# Minibinder substitutions against a Bet v I/Major latex protein domain-containing protein

Target, a Bet v I/Major latex protein domain-containing protein: MGVTGYSFEIESLVAADKMFKASAFDMPVLAPKLIPKVVKSAHVHGDGGVGSIKEFRLTEDMSYTYVKERIDVLDAENFVLKYSLVEGGTLGIELKSLTYQIKVDPSVNGGSVFKVAVELETMDGVEYTHEEINKKKEATVGSYKAIEAYLLSHP

Starting binder: MTRKEKLEKFEEETKPLFEKMEELAKEGNEKALKEFLDEIAKTFKDLNDDQLIYWAVMAADIYYEFARQNPEIGELFRSFIAKIFDEVDSQ

Computed backbone of the complex, before any changes:
């Protein structure tokens, strides 16, 4: 019970605007190609701005078949994206809420620091161990490492 | 064999290749590294998408480590990663 979370950063040679564009706009196109063990397909409901829903259909390796994520904040000037799980996943089963905040900061020499903060609240009687939280963090990091690799080769 | 198990086996089998790739990058031996990467790239047509993405992530980590210090080594890894995604796109 209660709110918990995790955060991480990825230092990258990819420019901040490119990292932000990929995460904020291009993920529905990129994820099936770059995270094929997790994402089967994706669809955007709306124009891609605040209030839009990103739907990801997941592979049979996953314990649930889809997620729908609503864009809550999209600040392209400061490279801030916030979004929340609103349907699917383990919402209503393990989770009362799940929100992500992404901030991309430019770094010296043209690179960036990609910052992710995740907040979640579990259903009553559900607790995640540190190991379970670390596995969630590792999976998210791995997904963004694949995106970064793609962007490095497509300047 | 499950998709996960197949990828885990591939990761284990390719560890020596990754270690040599890092060694050649540290040495700055552009010719030897290019030849080694070109030989690995010949195998891409036989890999599934999970295996190709694994290579791309591993190569990107080496790229990040060395590109600032040695741009020529960095460009070899960028080219290698581009070939991986060319194969991903063709499958």

All structures and binding effects described here were computed, and none were measured.

## Ile53Trp and Arg68Trp

The Ile53Trp/Arg68Trp variant was predicted to bind far less tightly than the baseline (the best design so far, here the starting binder). On binder helix 3, Ile53 had rested against target Leu34, and Arg68 against target Leu13. With both tryptophans, no reliable complex could be modelled. The large rings may have crowded the interface, but neither could be blamed individually.

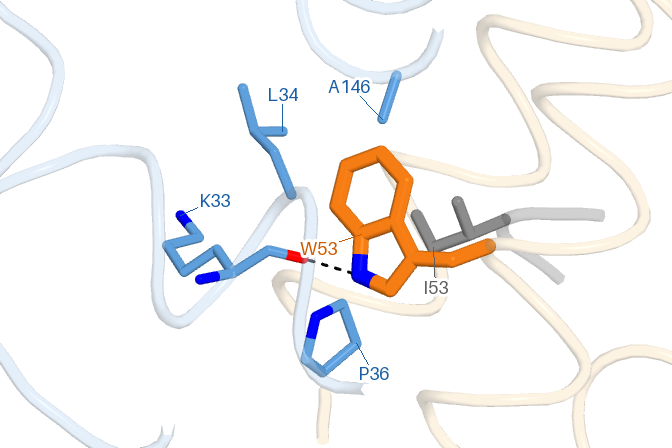
Ile53Trp near target Lys33, Leu34, Pro36 and Ala146, with the old side chain gray, the new one orange and target residues blue. Only one of the repeated predictions is pictured each time, with dashes for its possible hydrogen bonds; the description keeps to bonds found in a majority of the models.

## Asp49Asn

Built from the baseline, the Asp49Asn variant was predicted to be neither appreciably stronger nor weaker. Asp49, on binder helix 3, lay against Pro36 in a target loop, and asparagine only grazed it. Proline offers no charged partner, which may explain why removing the charge mattered little. The baseline kept Asp49.

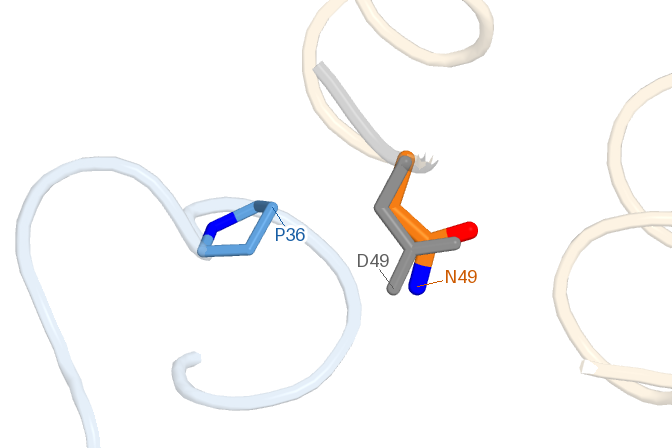
Asp49Asn beside target Pro36.

## Ile53Tyr and Ile81Leu

Following Ile53Tyr and Ile81Leu, the target was expected to be bound far worse than by the baseline. Binder Ile53 had contacted target Leu34, while Ile81, on binder helix 4, met target Ser153. The variant had no dependable placement. An aromatic ring at 53 had again accompanied a large loss, hinting at limited room, although a second substitution again clouded the cause. Both isoleucines stayed.

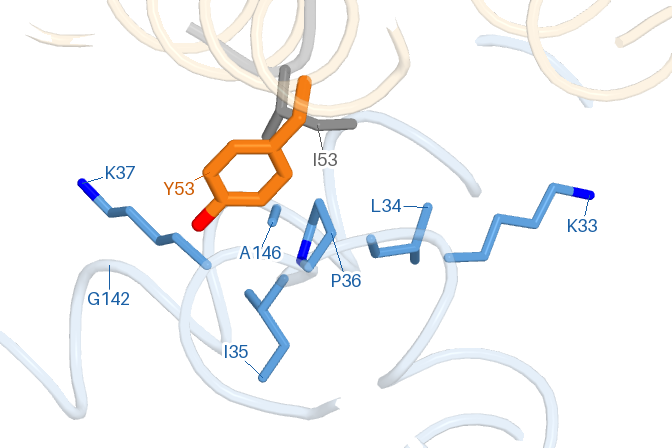
Ile53Tyr near target Leu34, Pro36, Lys37 and Ala146.

## Phe85Leu

Relative to the baseline, Phe85Leu made a much poorer predicted binder and was dropped. From binder helix 4, Phe85 had nestled among target Leu34, Ala149, Tyr150 and His154. With leucine, the binder's position became uncertain. Leucine is hydrophobic but smaller and not flat, so it probably could not fill this site as the ring did.

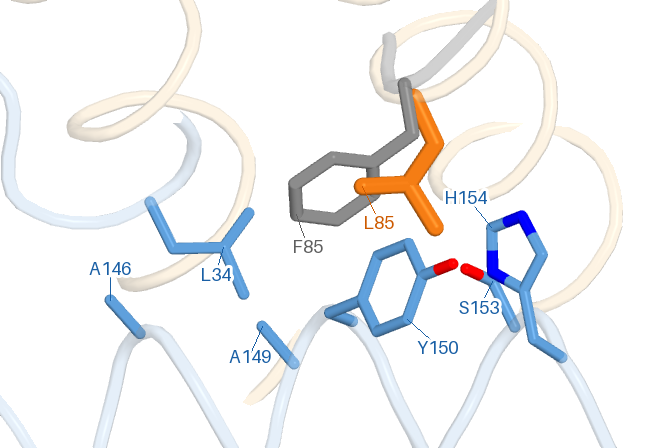
Phe85Leu laid onto the earlier design's pose, near target Leu34, Ala149, Tyr150 and His154.

## Arg3Val

Once Arg3Val was made, the binder was predicted to grip the target more loosely than the baseline did. Arg3, on binder helix 1, had hydrogen-bonded to the backbone of target Pro36 and leaned on target Lys37. Valine only brushed target Asp61, and elsewhere binder Tyr64 stopped resting against target Glu11. A short hydrocarbon side chain cannot supply that hydrogen bond, a likely reason for the loss. Arg3 was retained.

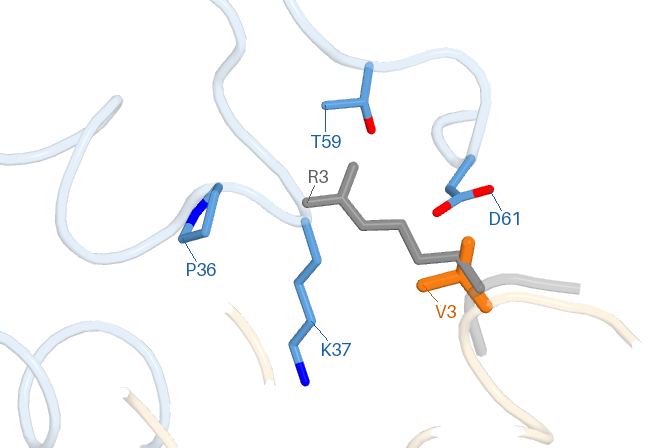
Arg3Val near target Pro36, Lys37, Thr59 and Asp61.

## Phe85Asn

The Phe85Asn variant showed a large loss in predicted affinity and was discarded. Small, polar asparagine replaced the binder ring that had joined target Leu34 to the patch around Tyr150, and no trustworthy complex emerged. Together with the leucine result, this suggested that the site needed a broad nonpolar surface.

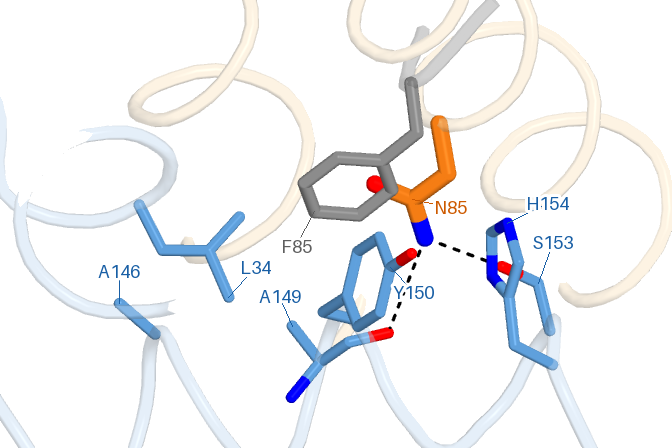
Phe85Asn near target Leu34, Ala149, Tyr150 and His154.

## Gln91Arg

The complex with the Gln91Arg variant was predicted to be tighter than that with the baseline. Neither glutamine nor arginine at the binder's C-terminus touched the target consistently, and binder Arg68 lost its contact with target Leu13. The contacts therefore did not explain the gain. This variant became the baseline.

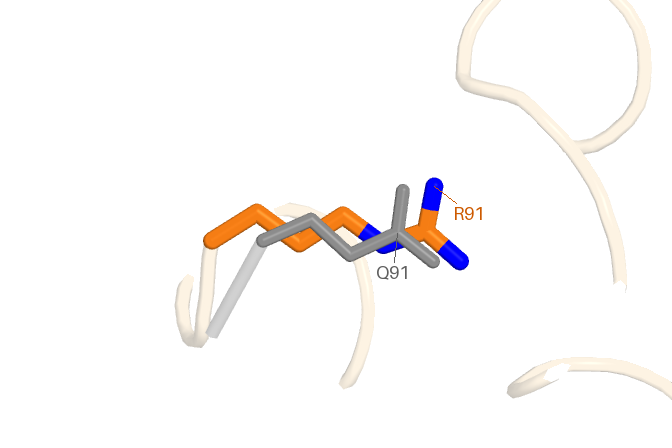
Gln91Arg, with no target residue close enough to be drawn.

## Val57Met and Asp61Ile

Made from the new baseline, the Val57Met/Asp61Ile variant was by far the weaker predicted binder and was set aside. On binder helix 3, Val57 had fitted against Lys145 and Ala146 of a target helix, and Asp61 had formed a salt bridge with that lysine. The variant could not be placed reliably. Isoleucine cannot pair with a charge, and methionine may have been too long, but their effects could not be separated.

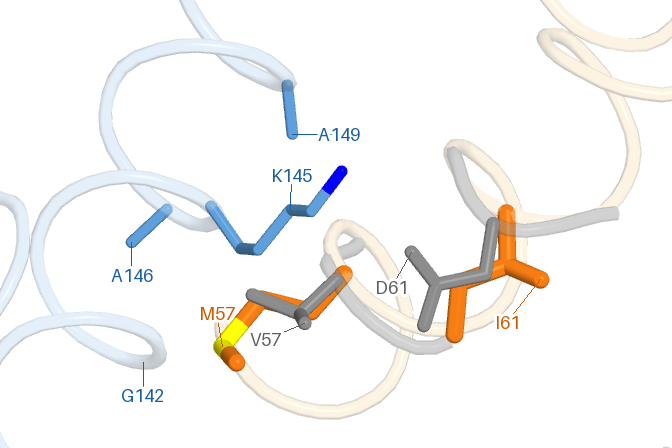
Val57Met and Asp61Ile near target Gly142, Lys145, Ala146 and Ala149.

## Ala56Phe and Val57Ile

After Ala56Phe and Val57Ile, modelled binding was much worse than with the baseline. Binder Ala56 had just reached target Ala149, while neighboring Val57 sat against target Lys145 and Ala146. No convincing arrangement remained. Both substitutions added bulk where the helices approached closely, so either or both may have pushed them apart. Neither was kept.

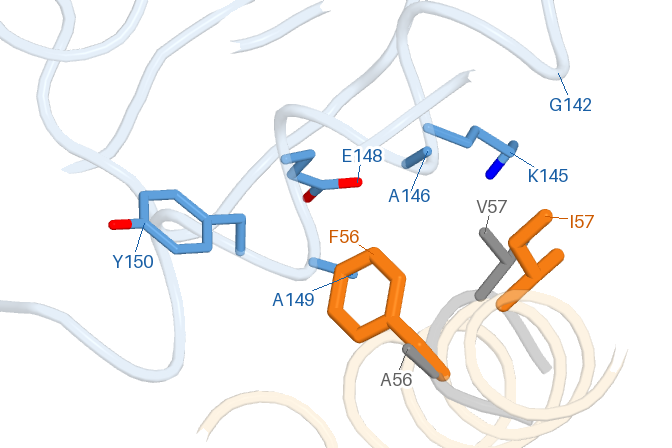
Ala56Phe and Val57Ile laid onto the earlier design's pose, near target Lys145, Ala146 and Ala149.

## Ile81Asn

Ile81Asn left the binder about equivalent to the baseline in predicted affinity. Isoleucine had pressed against target Ser153, whereas asparagine only skimmed it and target Ala149. Meanwhile, binder Arg78 gained contact with Ser153, including a hydrogen bond to its backbone, and binder Arg68 regained target Leu13. These contacts may have compensated. Position 81 evidently tolerated a polar residue, but the baseline kept isoleucine.

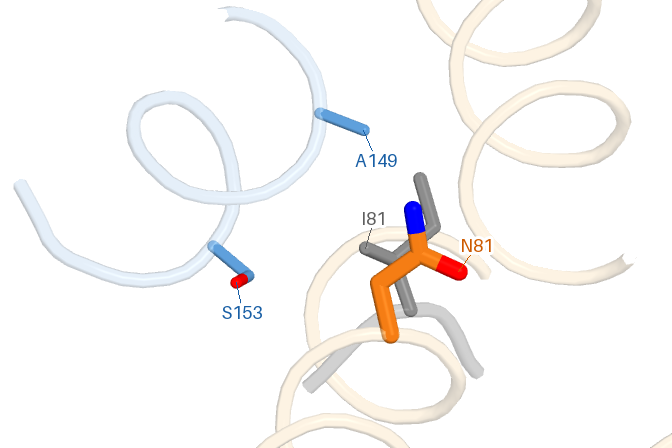
Ile81Asn near target Ala149 and Ser153.

## Asp49Asn and Val88Ile

With Asp49Asn and Val88Ile, the binder was expected to hold the target more tightly than the baseline did. The partners were unchanged: binder residue 49 met target Pro36, and residue 88, on helix 4, met target Lys33. Isoleucine's extra carbon may have covered more of the lysine's hydrocarbon stem. Asp49Asn alone had been neutral in an earlier background, which pointed toward Ile88, but Val88Ile was never tested alone. Both entered the baseline.

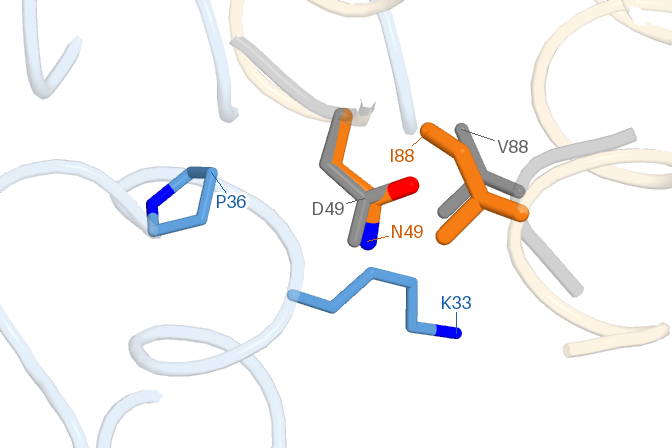
Val88Ile and Asp49Asn with target Lys33 and Pro36.

## Phe85Leu in the updated baseline

Tried in this background, Phe85Leu brought a large drop in computed affinity. The binder's phenylalanine had still contacted target Leu34, Ala149, Tyr150 and His154, and leucine again left the complex poorly defined. The substitutions gained since had not made the ring dispensable, so it stayed.

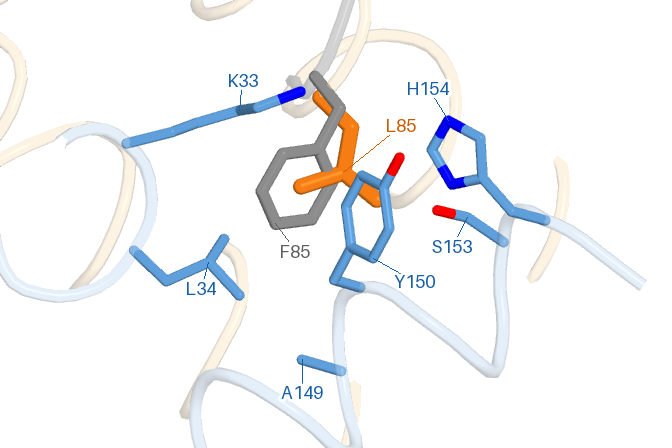
Phe85Leu laid onto the earlier design's pose, near target Leu34, Ala149, Tyr150 and His154.

## Arg68Ser

The Arg68Ser variant was predicted to bind about as tightly as the baseline. Binder Arg68 had lain along target Leu13, which the short serine scarcely reached. That contact had come and gone in earlier variants and probably contributed little. The baseline was unchanged.

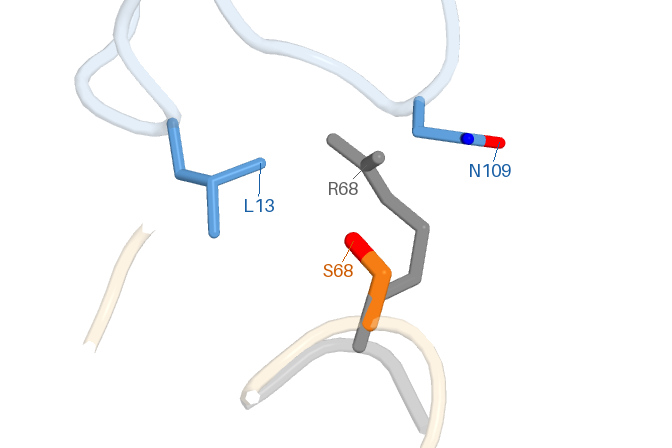
Arg68Ser near target Leu13 and Asn109.

## Arg3Met

The Arg3Met variant, built from the same baseline, was the weaker binder in the prediction and was not adopted. Binder Arg3 had hydrogen-bonded to the target's Pro36 backbone and contacted its Lys37 and Asp61; methionine kept only a glancing touch on Asp61. Binder Asp50 gained contact with Lys37, while binder Ile53 lost Pro36. Since long methionine and short valine both fell behind, arginine's charged, hydrogen-bonding tip seemed to be what mattered.

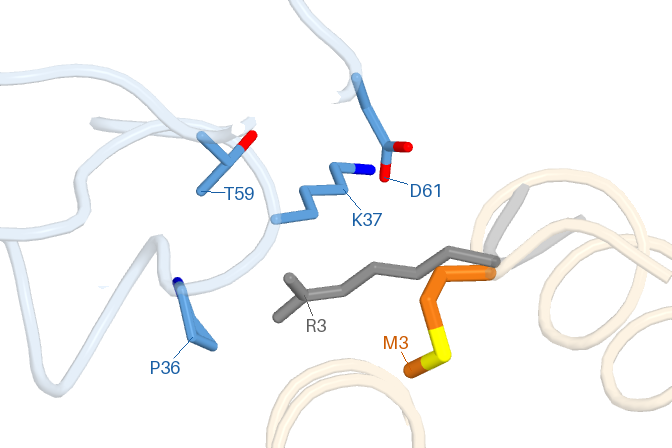
Arg3Met near target Pro36, Lys37, Thr59 and Asp61.

## Tyr63His

Following Tyr63His, the target was predicted to be bound better than by the baseline. On binder helix 3, tyrosine had touched target Leu13 and Leu152, whereas histidine retained only Leu152. The smaller ring may have fitted more comfortably, although the contacts alone did not account for the improvement. His63 was carried forward.

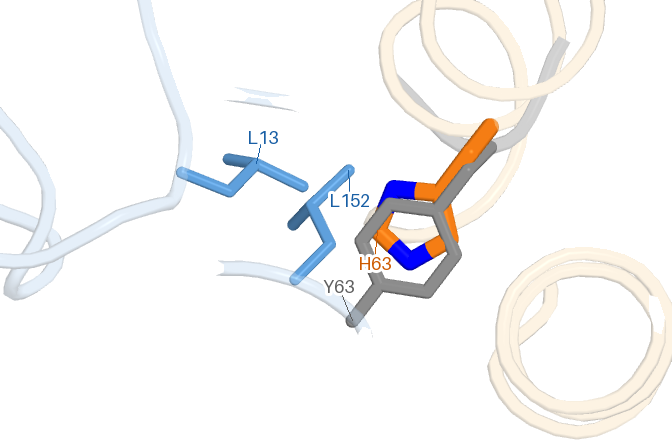
Tyr63His beside target Leu13 and Leu152.

## Asp50Ile

Relative to this baseline, Asp50Ile gave a roughly equivalent predicted binder. Asp50, on binder helix 3, had lain against target Lys37 and hydrogen-bonded to its backbone. Isoleucine gave up that bond but contacted both Pro36 and Lys37 of the target, so added nonpolar contact may have offset the lost polar one. Asp50 remained.

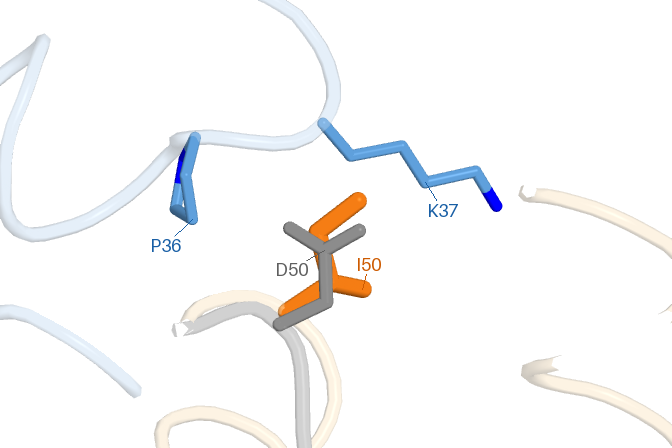
Asp50Ile beside target Pro36 and Lys37.

## Leu7Met

Once Leu7Met was made, the modelled grip on the target was about the same as the baseline's. Leu7, on binder helix 1, had only grazed target Lys37, and methionine made no lasting contact. There was apparently little to lose here, and the substitution was not kept.

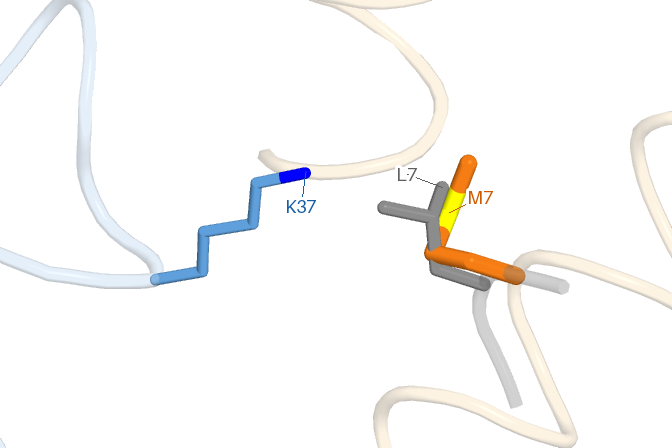
Leu7Met near target Lys37.

## The overall best design

The best design carried Asp49Asn, Tyr63His, Val88Ile and Gln91Arg. It was predicted to bind far better than the starting binder, with a confidently modelled interface.

Final binder: MTRKEKLEKFEEETKPLFEKMEELAKEGNEKALKEFLDEIAKTFKDLNNDQLIYWAVMAADIHYEFARQNPEIGELFRSFIAKIFDEIDSR

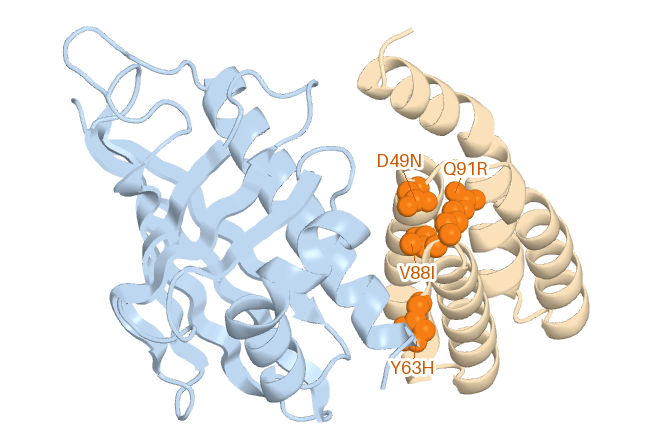
The whole final complex, with the target pale blue, the binder pale orange and side chains that differ from the start as orange spheres.

## What this target wants from a binder

The predictions most clearly favored two binder residues: phenylalanine at 85, against target Leu34, Tyr150 and His154, and arginine at 3, hydrogen-bonded to the target's Pro36 backbone. Smaller side chains at 85 and nonpolar ones at 3 were disfavored.

Along binder helix 3, they favored keeping compact nonpolar residues: Ile53 against target Leu34 and Pro36, Ala56 near target Ala149, and Val57 against target Lys145 and Ala146. Added bulk there, or loss of the salt bridge from binder Asp61 to target Lys145, appeared best avoided, although this evidence came only from paired substitutions.

Histidine at binder position 63 was preferred to tyrosine beside target Leu152. Ile88 against target Lys33 was favored together with Asn49, and Arg91 helped for no evident structural reason. Binder positions 7, 49, 50, 68 and 81 tolerated the single substitutions tried.

Other contacts in the final model went untested: binder Ala60 met target Ala149, binder Tyr64 hydrogen-bonded to target Glu11, and binder Asp89 formed a salt bridge with target Lys33. Binder Lys4 sat near target Lys135, a possible repulsion. Overall, the predictions favored a close-fitting nonpolar center anchored by an aromatic ring, with hydrogen bonds and complementary charges around it.